# Side-chain swaps in a minibinder for a Knr4/Smi1-like protein

The target is a Knr4/Smi1-like domain-containing protein from Streptomycetaceae.

Target sequence: MNDGLPDGWTIERVRSVSGDAEAVPLSLERLVVLEEHGRADYTPLRPDVILSFHGLCLVQADDDWFMGDLGTDGSIICWSSYGTDLGEAIQGL

Starting binder sequence: DDSAREILRELLEFAIALKEELERLLSSSGDADREVYEAYLNIASRWIRRLEEMLENGASEEEVERFEYQFRHTMRFIARKIEELLQSQ

Structure prediction before any mutation:
């Protein structure tokens, strides 16, 4: 359930730090891609964790955190990255 | 670097306008949408603080460009979400 969140993190801590009381993890069974700087080129990501903040998403893949948004079809397109620290990634929202 | 500061000022104006709109929506909305508007208000407040810090301390052209890209994606998403919420009333 909380598998994959970094040590010391819970969904409750995510909610507290982000200021979004309804932040939730999402199912990994969805298409997630990285968009390269406004180009129409997309690189698939293999997410280990997906967090949703009313549709703005943080996705962990290969230890890095990416930011993107949830589409109506359930896919996620990421367009920014934040390195390995979830706390810094949340401050990037 | 003068164009970088102009970009930051433009983004700050947008972030303040968004914050004011979200405050208005919070005061006029029902309980169902309150959590969404509060979450987005927190986001706008963080953007304002970062923009003010960048204007005070200076930022490289590359840092400003990267920040603007993220800002515009976030703003587009938030604006679309607000429109969806207003249409569902």

All structures and binding outcomes here are computed by a model; none has been measured.

## Around the target's His54, Trp79 and chain end

Binder Tyr40, in helix 2, rests against the target's His54 and hydrogen-bonds to its backbone. Imagine a variant that differs from the parent sequence, the best design so far, only by p.Tyr40Trp. How would its affinity compare? Predicted affinity is lower, so the swap is dropped. Trp40 only grazes His54 and loses the hydrogen bond, probably because its larger ring cannot reproduce the placement of the tyrosine hydroxyl.

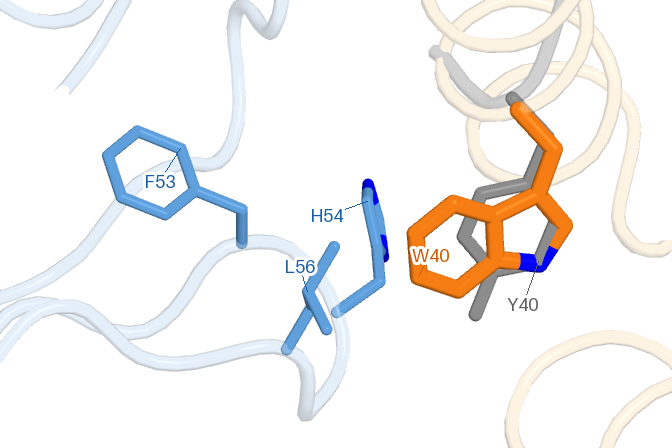
The p.Tyr40Trp swap near target Phe53, His54 and Leu56, with the old side chain gray, the new one orange and target residues blue. Here and below, any dashes link polar atoms that lie close in one sampled model; the description keeps to bonds found in a majority of the models.

Binder His73, in helix 3, lies against the target's Trp79. Briefly, what does p.His73Lys do to binding? It has little predicted effect, and His73 stays. Lysine keeps the Trp79 contact and forms a salt bridge with target Glu35, while binder Arg50 loses its hydrogen bond to target Leu93. Gain and loss may cancel.

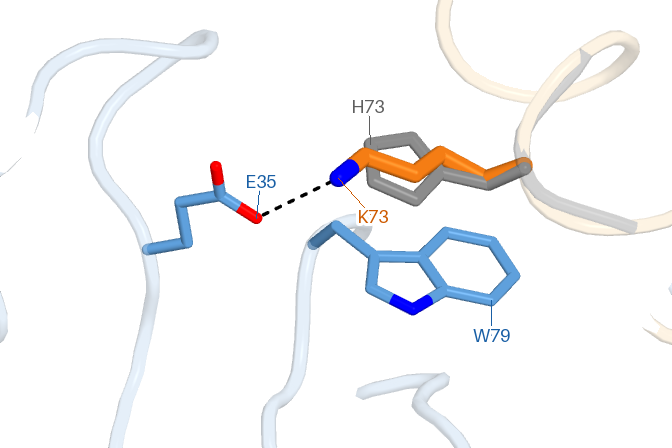
The p.His73Lys swap beside target Glu35 and Trp79.

Binder Arg50, in helix 2, touches the target's Gly92 and hydrogen-bonds to the backbone of its last residue, Leu93. How would you characterise the impact of p.Arg50Tyr on the bound state? The modelled complex is greatly destabilised. Tyr50 finds no lasting contact, suggesting that a stiff, neutral ring cannot replace a flexible, positive side chain at this chain end.

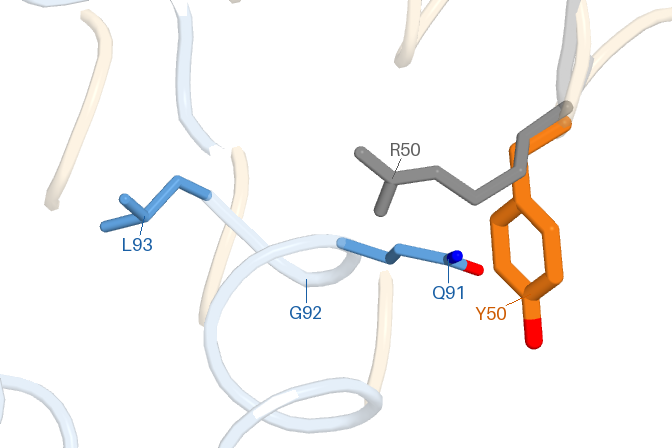
The p.Arg50Tyr swap near target Gln91, Gly92 and Leu93.

Binder Glu35, in helix 2, sits against the target's Glu22, bringing two negative charges together. True or false: p.Glu35Ser would cost some binding? False; predicted binding is retained, though without a gain to carry forward. Serine removes the like-charge pairing and hydrogen-bonds to Glu22. That looks favorable, and the contacts do not explain why it fails to help.

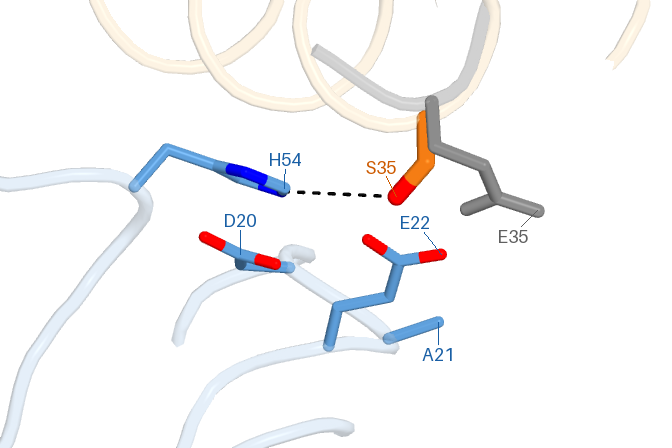
The p.Glu35Ser swap near target Asp20, Ala21 and Glu22.

Binder Arg46, in helix 2, hydrogen-bonds to the backbone of the target's Ser18. Is p.Arg46Tyr beneficial, detrimental or neutral? It is predicted to be severely detrimental, and the binder can no longer be placed reliably. Ser18 lies at the end of a helix, where exposed carbonyls generally welcome a positive hydrogen-bond donor, so arginine may serve as an anchor.

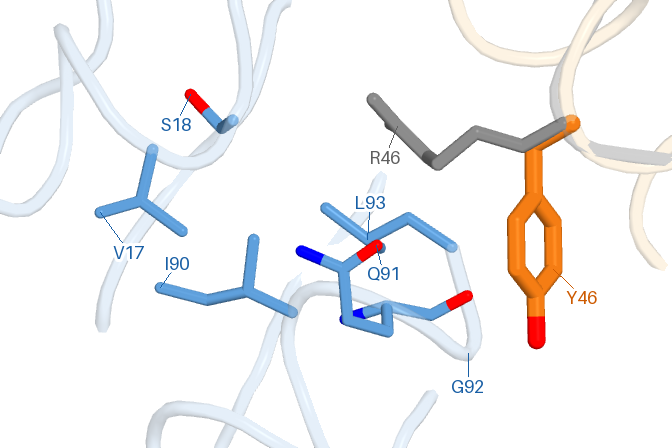
The p.Arg46Tyr variant laid onto the parent's pose, near target Ser18, Gln91 and Leu93.

## The target's Leu56 surface and its surroundings

Binder Phe77, in helix 3, covers the target's Gly55, Leu56 and Asp69. If a variant differs only by p.Phe77Tyr, how would its affinity compare? Computed affinity is roughly unchanged, and the parent sequence stands. Tyrosine covers the same residues, and its added hydroxyl apparently finds nothing useful to do.

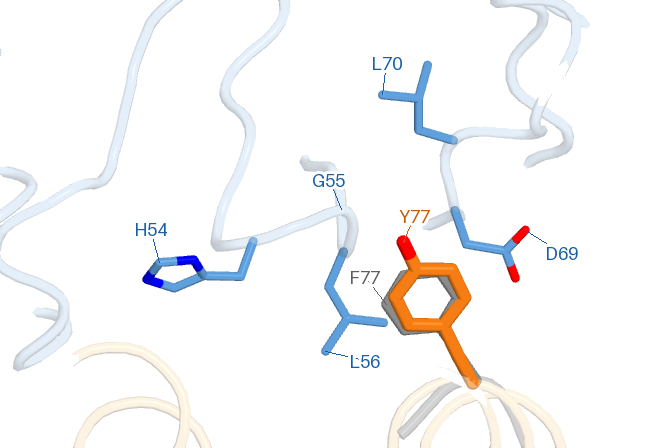
The p.Phe77Tyr swap beside target Gly55, Leu56 and Asp69.

Return to binder Arg46 and its bond to the target's Ser18 backbone. What does p.Arg46Phe do to binding? It sharply impairs predicted binding, again leaving no trustworthy placement. Rings fail with or without a hydroxyl, which points to the loss of arginine's charge and hydrogen-bonding reach.

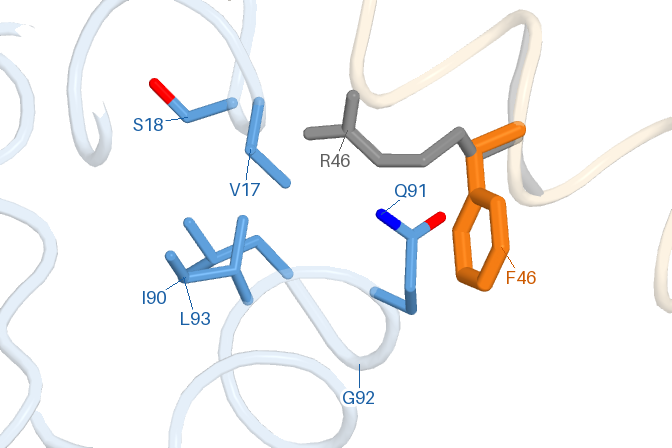
The p.Arg46Phe variant laid onto the parent's pose, near target Ser18, Gln91 and Leu93.

Binder Arg50 reaches the target's Gly92 and Leu93. How does p.Arg50Thr affect the bound state? It is predicted to destabilise it, though less than tyrosine does. Threonine makes no consistent contact and is probably too short. Both replacements give up the same interactions; tyrosine's bulk may account for its extra cost.

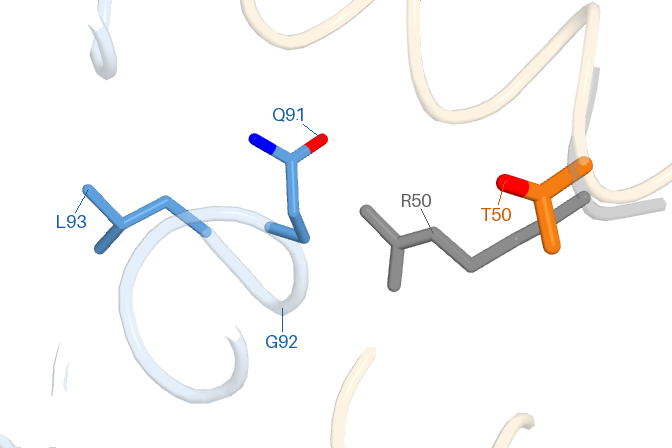
The p.Arg50Thr swap near target Gln91, Gly92 and Leu93.

Binder His73 leans on the target's Trp79. True or false: p.His73Ile would cost some binding? True; much of the predicted binding is lost. Isoleucine still touches Trp79, but binder Arg50 lets go of both Gly92 and Leu93 on the target. Since lysine is tolerated, this spot near target Glu35 may need a polar side chain, or a branched one may shift the binder.

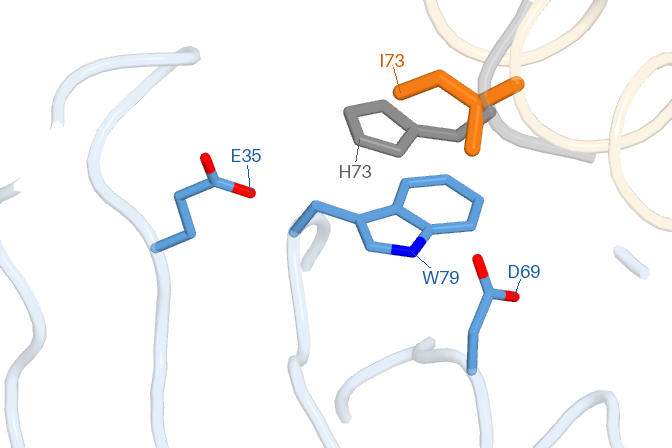
The p.His73Ile swap near target Glu35, Asp69 and Trp79.

Binder Lys81, in helix 3, only brushes the target's His54. Which label fits p.Lys81Tyr: beneficial, detrimental or neutral? Neutral, according to the model, so Lys81 remains. The ring does settle against His54, but extra contact at what seems to be the rim of the interface counts for little.

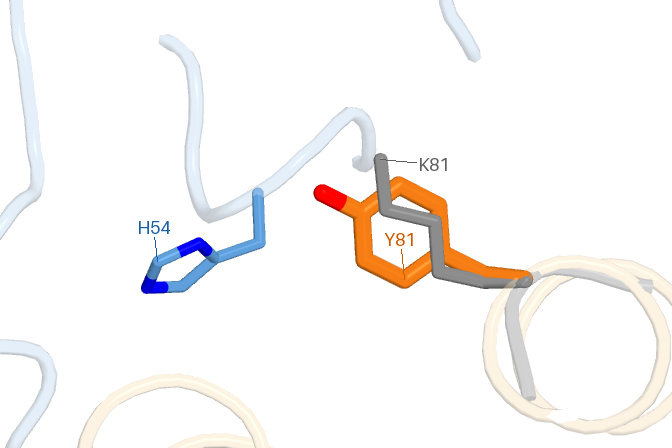
The p.Lys81Tyr swap beside target His54.

## The target's His54, Asp20 and His37 loops and Trp79 strand

Binder Tyr40 supplies both packing and a backbone hydrogen bond at the target's His54. Imagine p.Tyr40Asn as the only change: how would affinity compare? Predicted affinity is far lower, and the binding arrangement becomes uncertain. Asparagine can hydrogen-bond but is much shorter. With tryptophan also losing ground, the site appears to need tyrosine's particular combination of ring and hydroxyl.

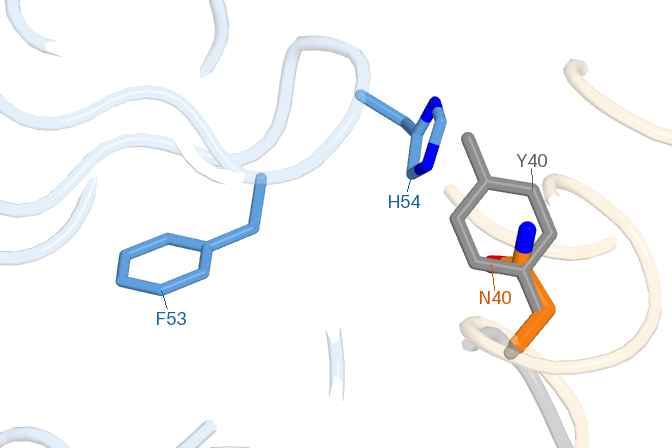
The p.Tyr40Asn swap near target Phe53 and His54.

Binder Ala39, in helix 2, nestles against the target's Asp20. In short, what does p.Ala39His mean for binding? It badly impairs predicted binding, and no dependable complex emerges. The helix probably passes too close to this target loop to leave room for a ring.

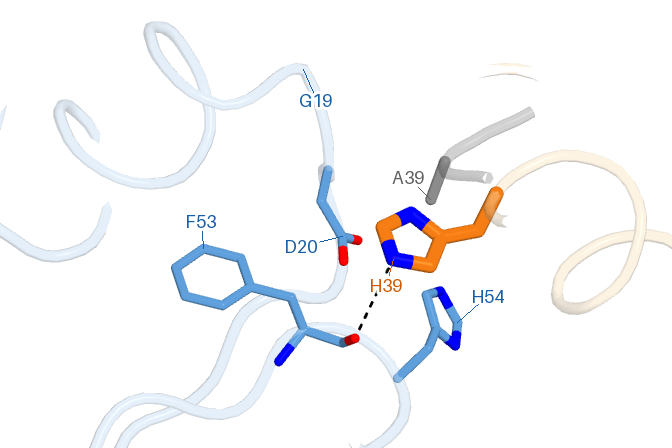
The p.Ala39His swap near target Gly19, Asp20 and His54.

Binder Gln70, in helix 3, touches the target's Tyr82. How would you describe the impact of p.Gln70Val on the bound state? The modelled stability is essentially unaltered, and glutamine stays. Valine contacts target Trp79 instead, while binder Arg50 loses its hydrogen bond to target Leu93. Position 70 seems able to trade one partner for another, and that Arg50 bond alone looks dispensable.

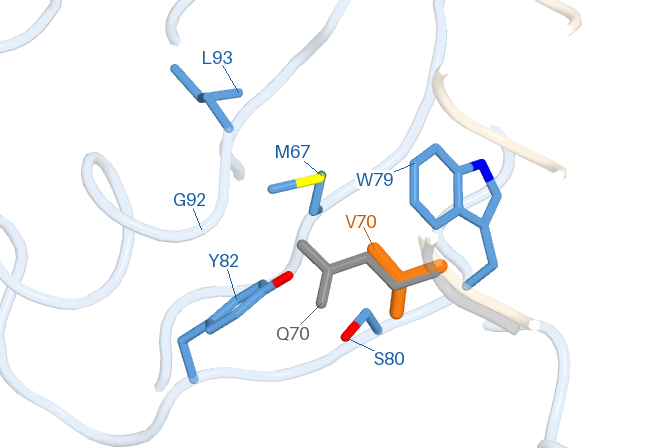
The p.Gln70Val swap near target Trp79, Ser80 and Tyr82.

Binder Tyr69, in helix 3, lies across the target's His37, Gly38 and Trp79 and hydrogen-bonds to the Gly38 backbone. True or false: p.Tyr69Leu would give up some binding? True, predicted binding weakens. Leucine holds no steady contact, and binder Arg50 also detaches from target Gly92 and Leu93. A shorter aliphatic side chain seemingly cannot span this surface.

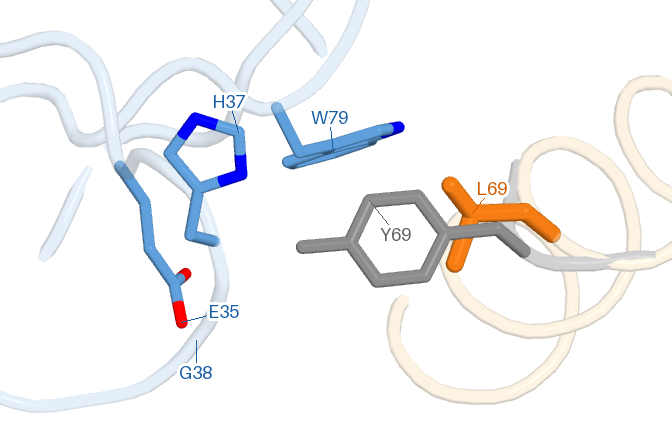
The p.Tyr69Leu swap near target His37, Gly38 and Trp79.

Consider binder Ala39 again, set against the target's Asp20. Would you call p.Ala39Ser beneficial, detrimental or neutral? It is predicted to be beneficial, and this variant becomes the parent sequence. Serine keeps the packing and adds a hydrogen bond to Asp20. It probably succeeds where histidine fails because it offers the carboxylate a donor with very little added bulk.

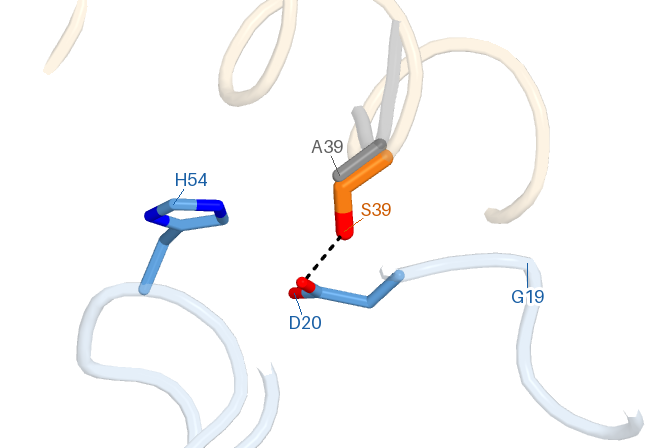
The p.Ala39Ser swap near target Gly19, Asp20 and His54.

## The target's Tyr82 loop, Ser18 helix and Leu56 strand

In the parent sequence, now carrying Ser39, binder Gln70 touches the target's Trp79 and Tyr82 and hydrogen-bonds to Tyr82 and the Gly92 backbone. How would affinity compare after p.Gln70Glu? Predicted affinity is lower, and the swap is discarded. Glutamate exchanges those partners for packing and a hydrogen bond at target Ser80, and binder Arg46 gains a bond to the target's Leu93 backbone. Since neutral valine was tolerated earlier, the likely problem is negative charge facing an already acidic target.

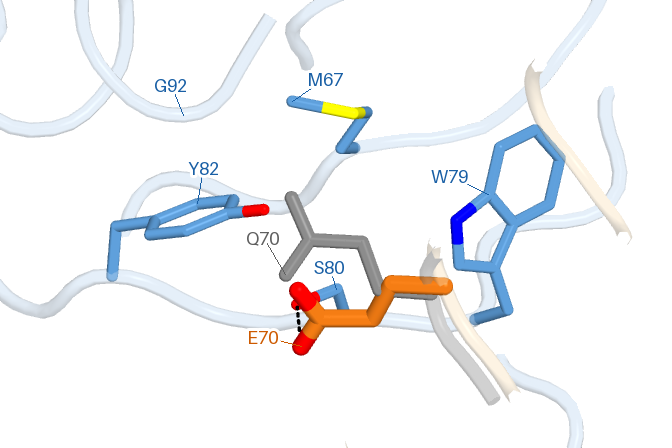
The p.Gln70Glu swap near target Trp79, Ser80, Tyr82 and Gly92.

Start again from binder Gln70, with its contacts to target Trp79, Tyr82 and Gly92. Briefly, how does p.Gln70Asn affect binding? The model shows no appreciable effect, so Gln70 is kept. The shorter amide gives up the packing but hydrogen-bonds to target Ser80 and Tyr82. This supports the idea that charge matters more here than the exact partners.

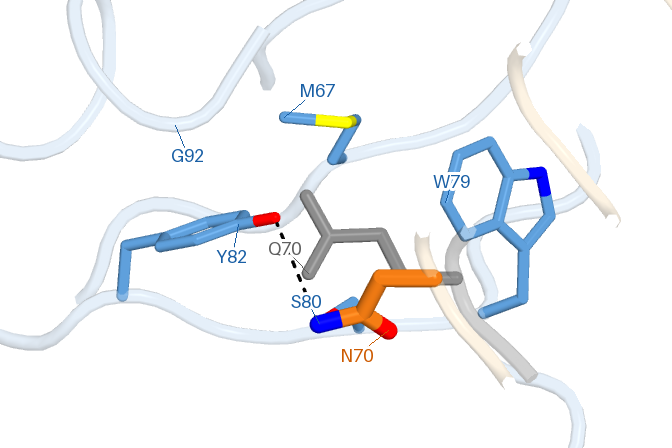
The p.Gln70Asn swap near target Ser80, Tyr82 and Gly92.

Binder Arg46 now rests on the target's Gln91 as well as bonding to its Ser18 backbone. What is the impact of p.Arg46Thr on the bound state? It is predicted to be heavily destabilised, with no convincing placement of the binder. A small polar residue fails just as the rings do, so bulk alone is an unlikely explanation. Arginine itself appears to be needed.

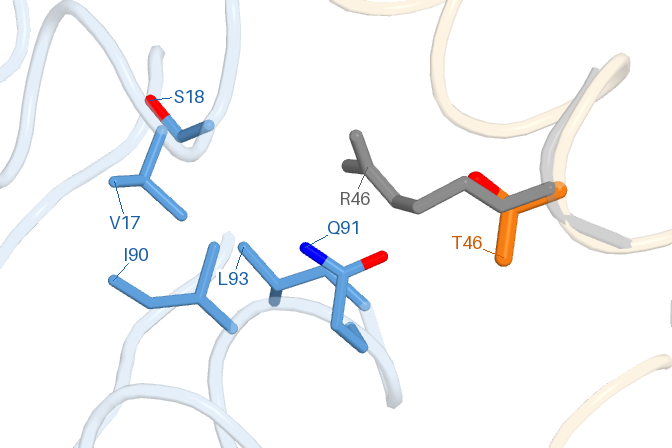
The p.Arg46Thr variant laid onto the parent's pose, near target Ser18, Gln91 and Leu93.

Binder Phe77 still covers the target's Gly55, Leu56 and Asp69. True or false: p.Phe77Val would cost some binding? False; predicted binding improves, and the swap joins the parent sequence. Valine keeps Leu56 and Asp69 and trades Gly55 for target Trp79. Binder Arg80 gains a salt bridge with target Asp69, and binder Arg66 a hydrogen bond to the target's Ser81 backbone. Meanwhile, binder Gln70 loses its bond to target Tyr82, and binder Ile78 leaves target Leu56. Since the two rings perform alike, the smaller side chain may help by letting helix 3 settle differently.

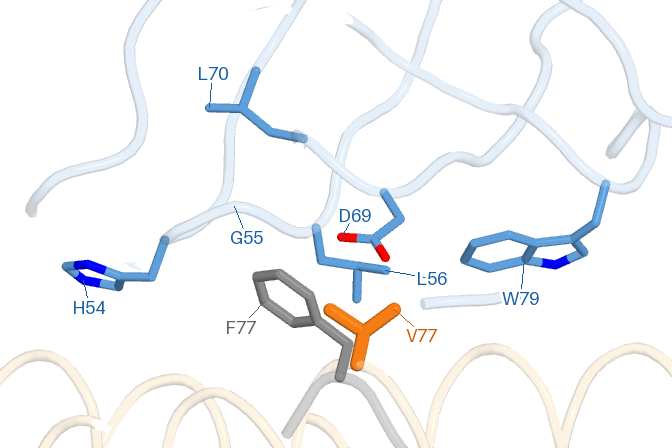
The p.Phe77Val swap near target Gly55, Leu56, Asp69 and Trp79.

## The interface as a whole

The best design carries p.Ala39Ser + p.Phe77Val. It is predicted to bind far better than the starting design, and its interface is modelled with confidence.

Final binder sequence: DDSAREILRELLEFAIALKEELERLLSSSGDADREVYESYLNIASRWIRRLEEMLENGASEEEVERFEYQFRHTMRVIARKIEELLQSQ

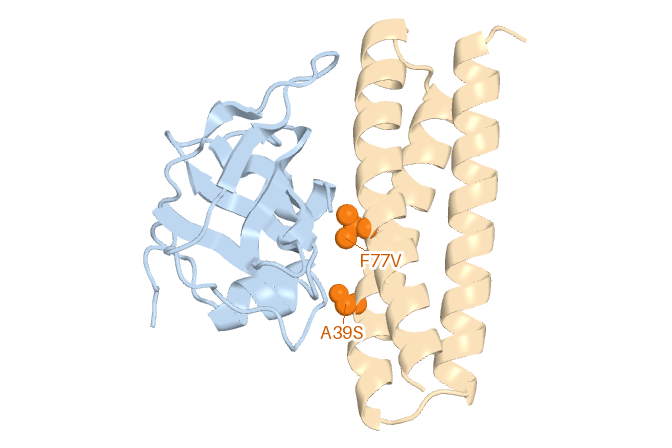
The final complex, with the target pale blue, the binder pale orange and the changed side chains, Ser39 and Val77, as orange spheres.

On binder helix 2, the predictions favor arginine at 46 to reach the target's Ser18 backbone, tyrosine at 40 for target His54, and a small hydrogen-bond donor, serine, at 39 for target Asp20. Arginine also beats both alternatives tried at binder position 50, although it has no steady contact in the final model.

On binder helix 3, they favor tyrosine at 69 across target His37 and Trp79, histidine or lysine at 73 against that same tryptophan, and a neutral residue at 70. At 77, compact valine is preferred over the target's Leu56, with binder Arg80 pairing with target Asp69 nearby.

The predictions argue against replacing binder Arg46, Tyr40, Arg50 or Tyr69, and against bulk at 39, isoleucine at 73 or negative charge at 70. New contacts at binder positions 35 and 81 bring no computed gain, so an added contact is not enough by itself to make a better design.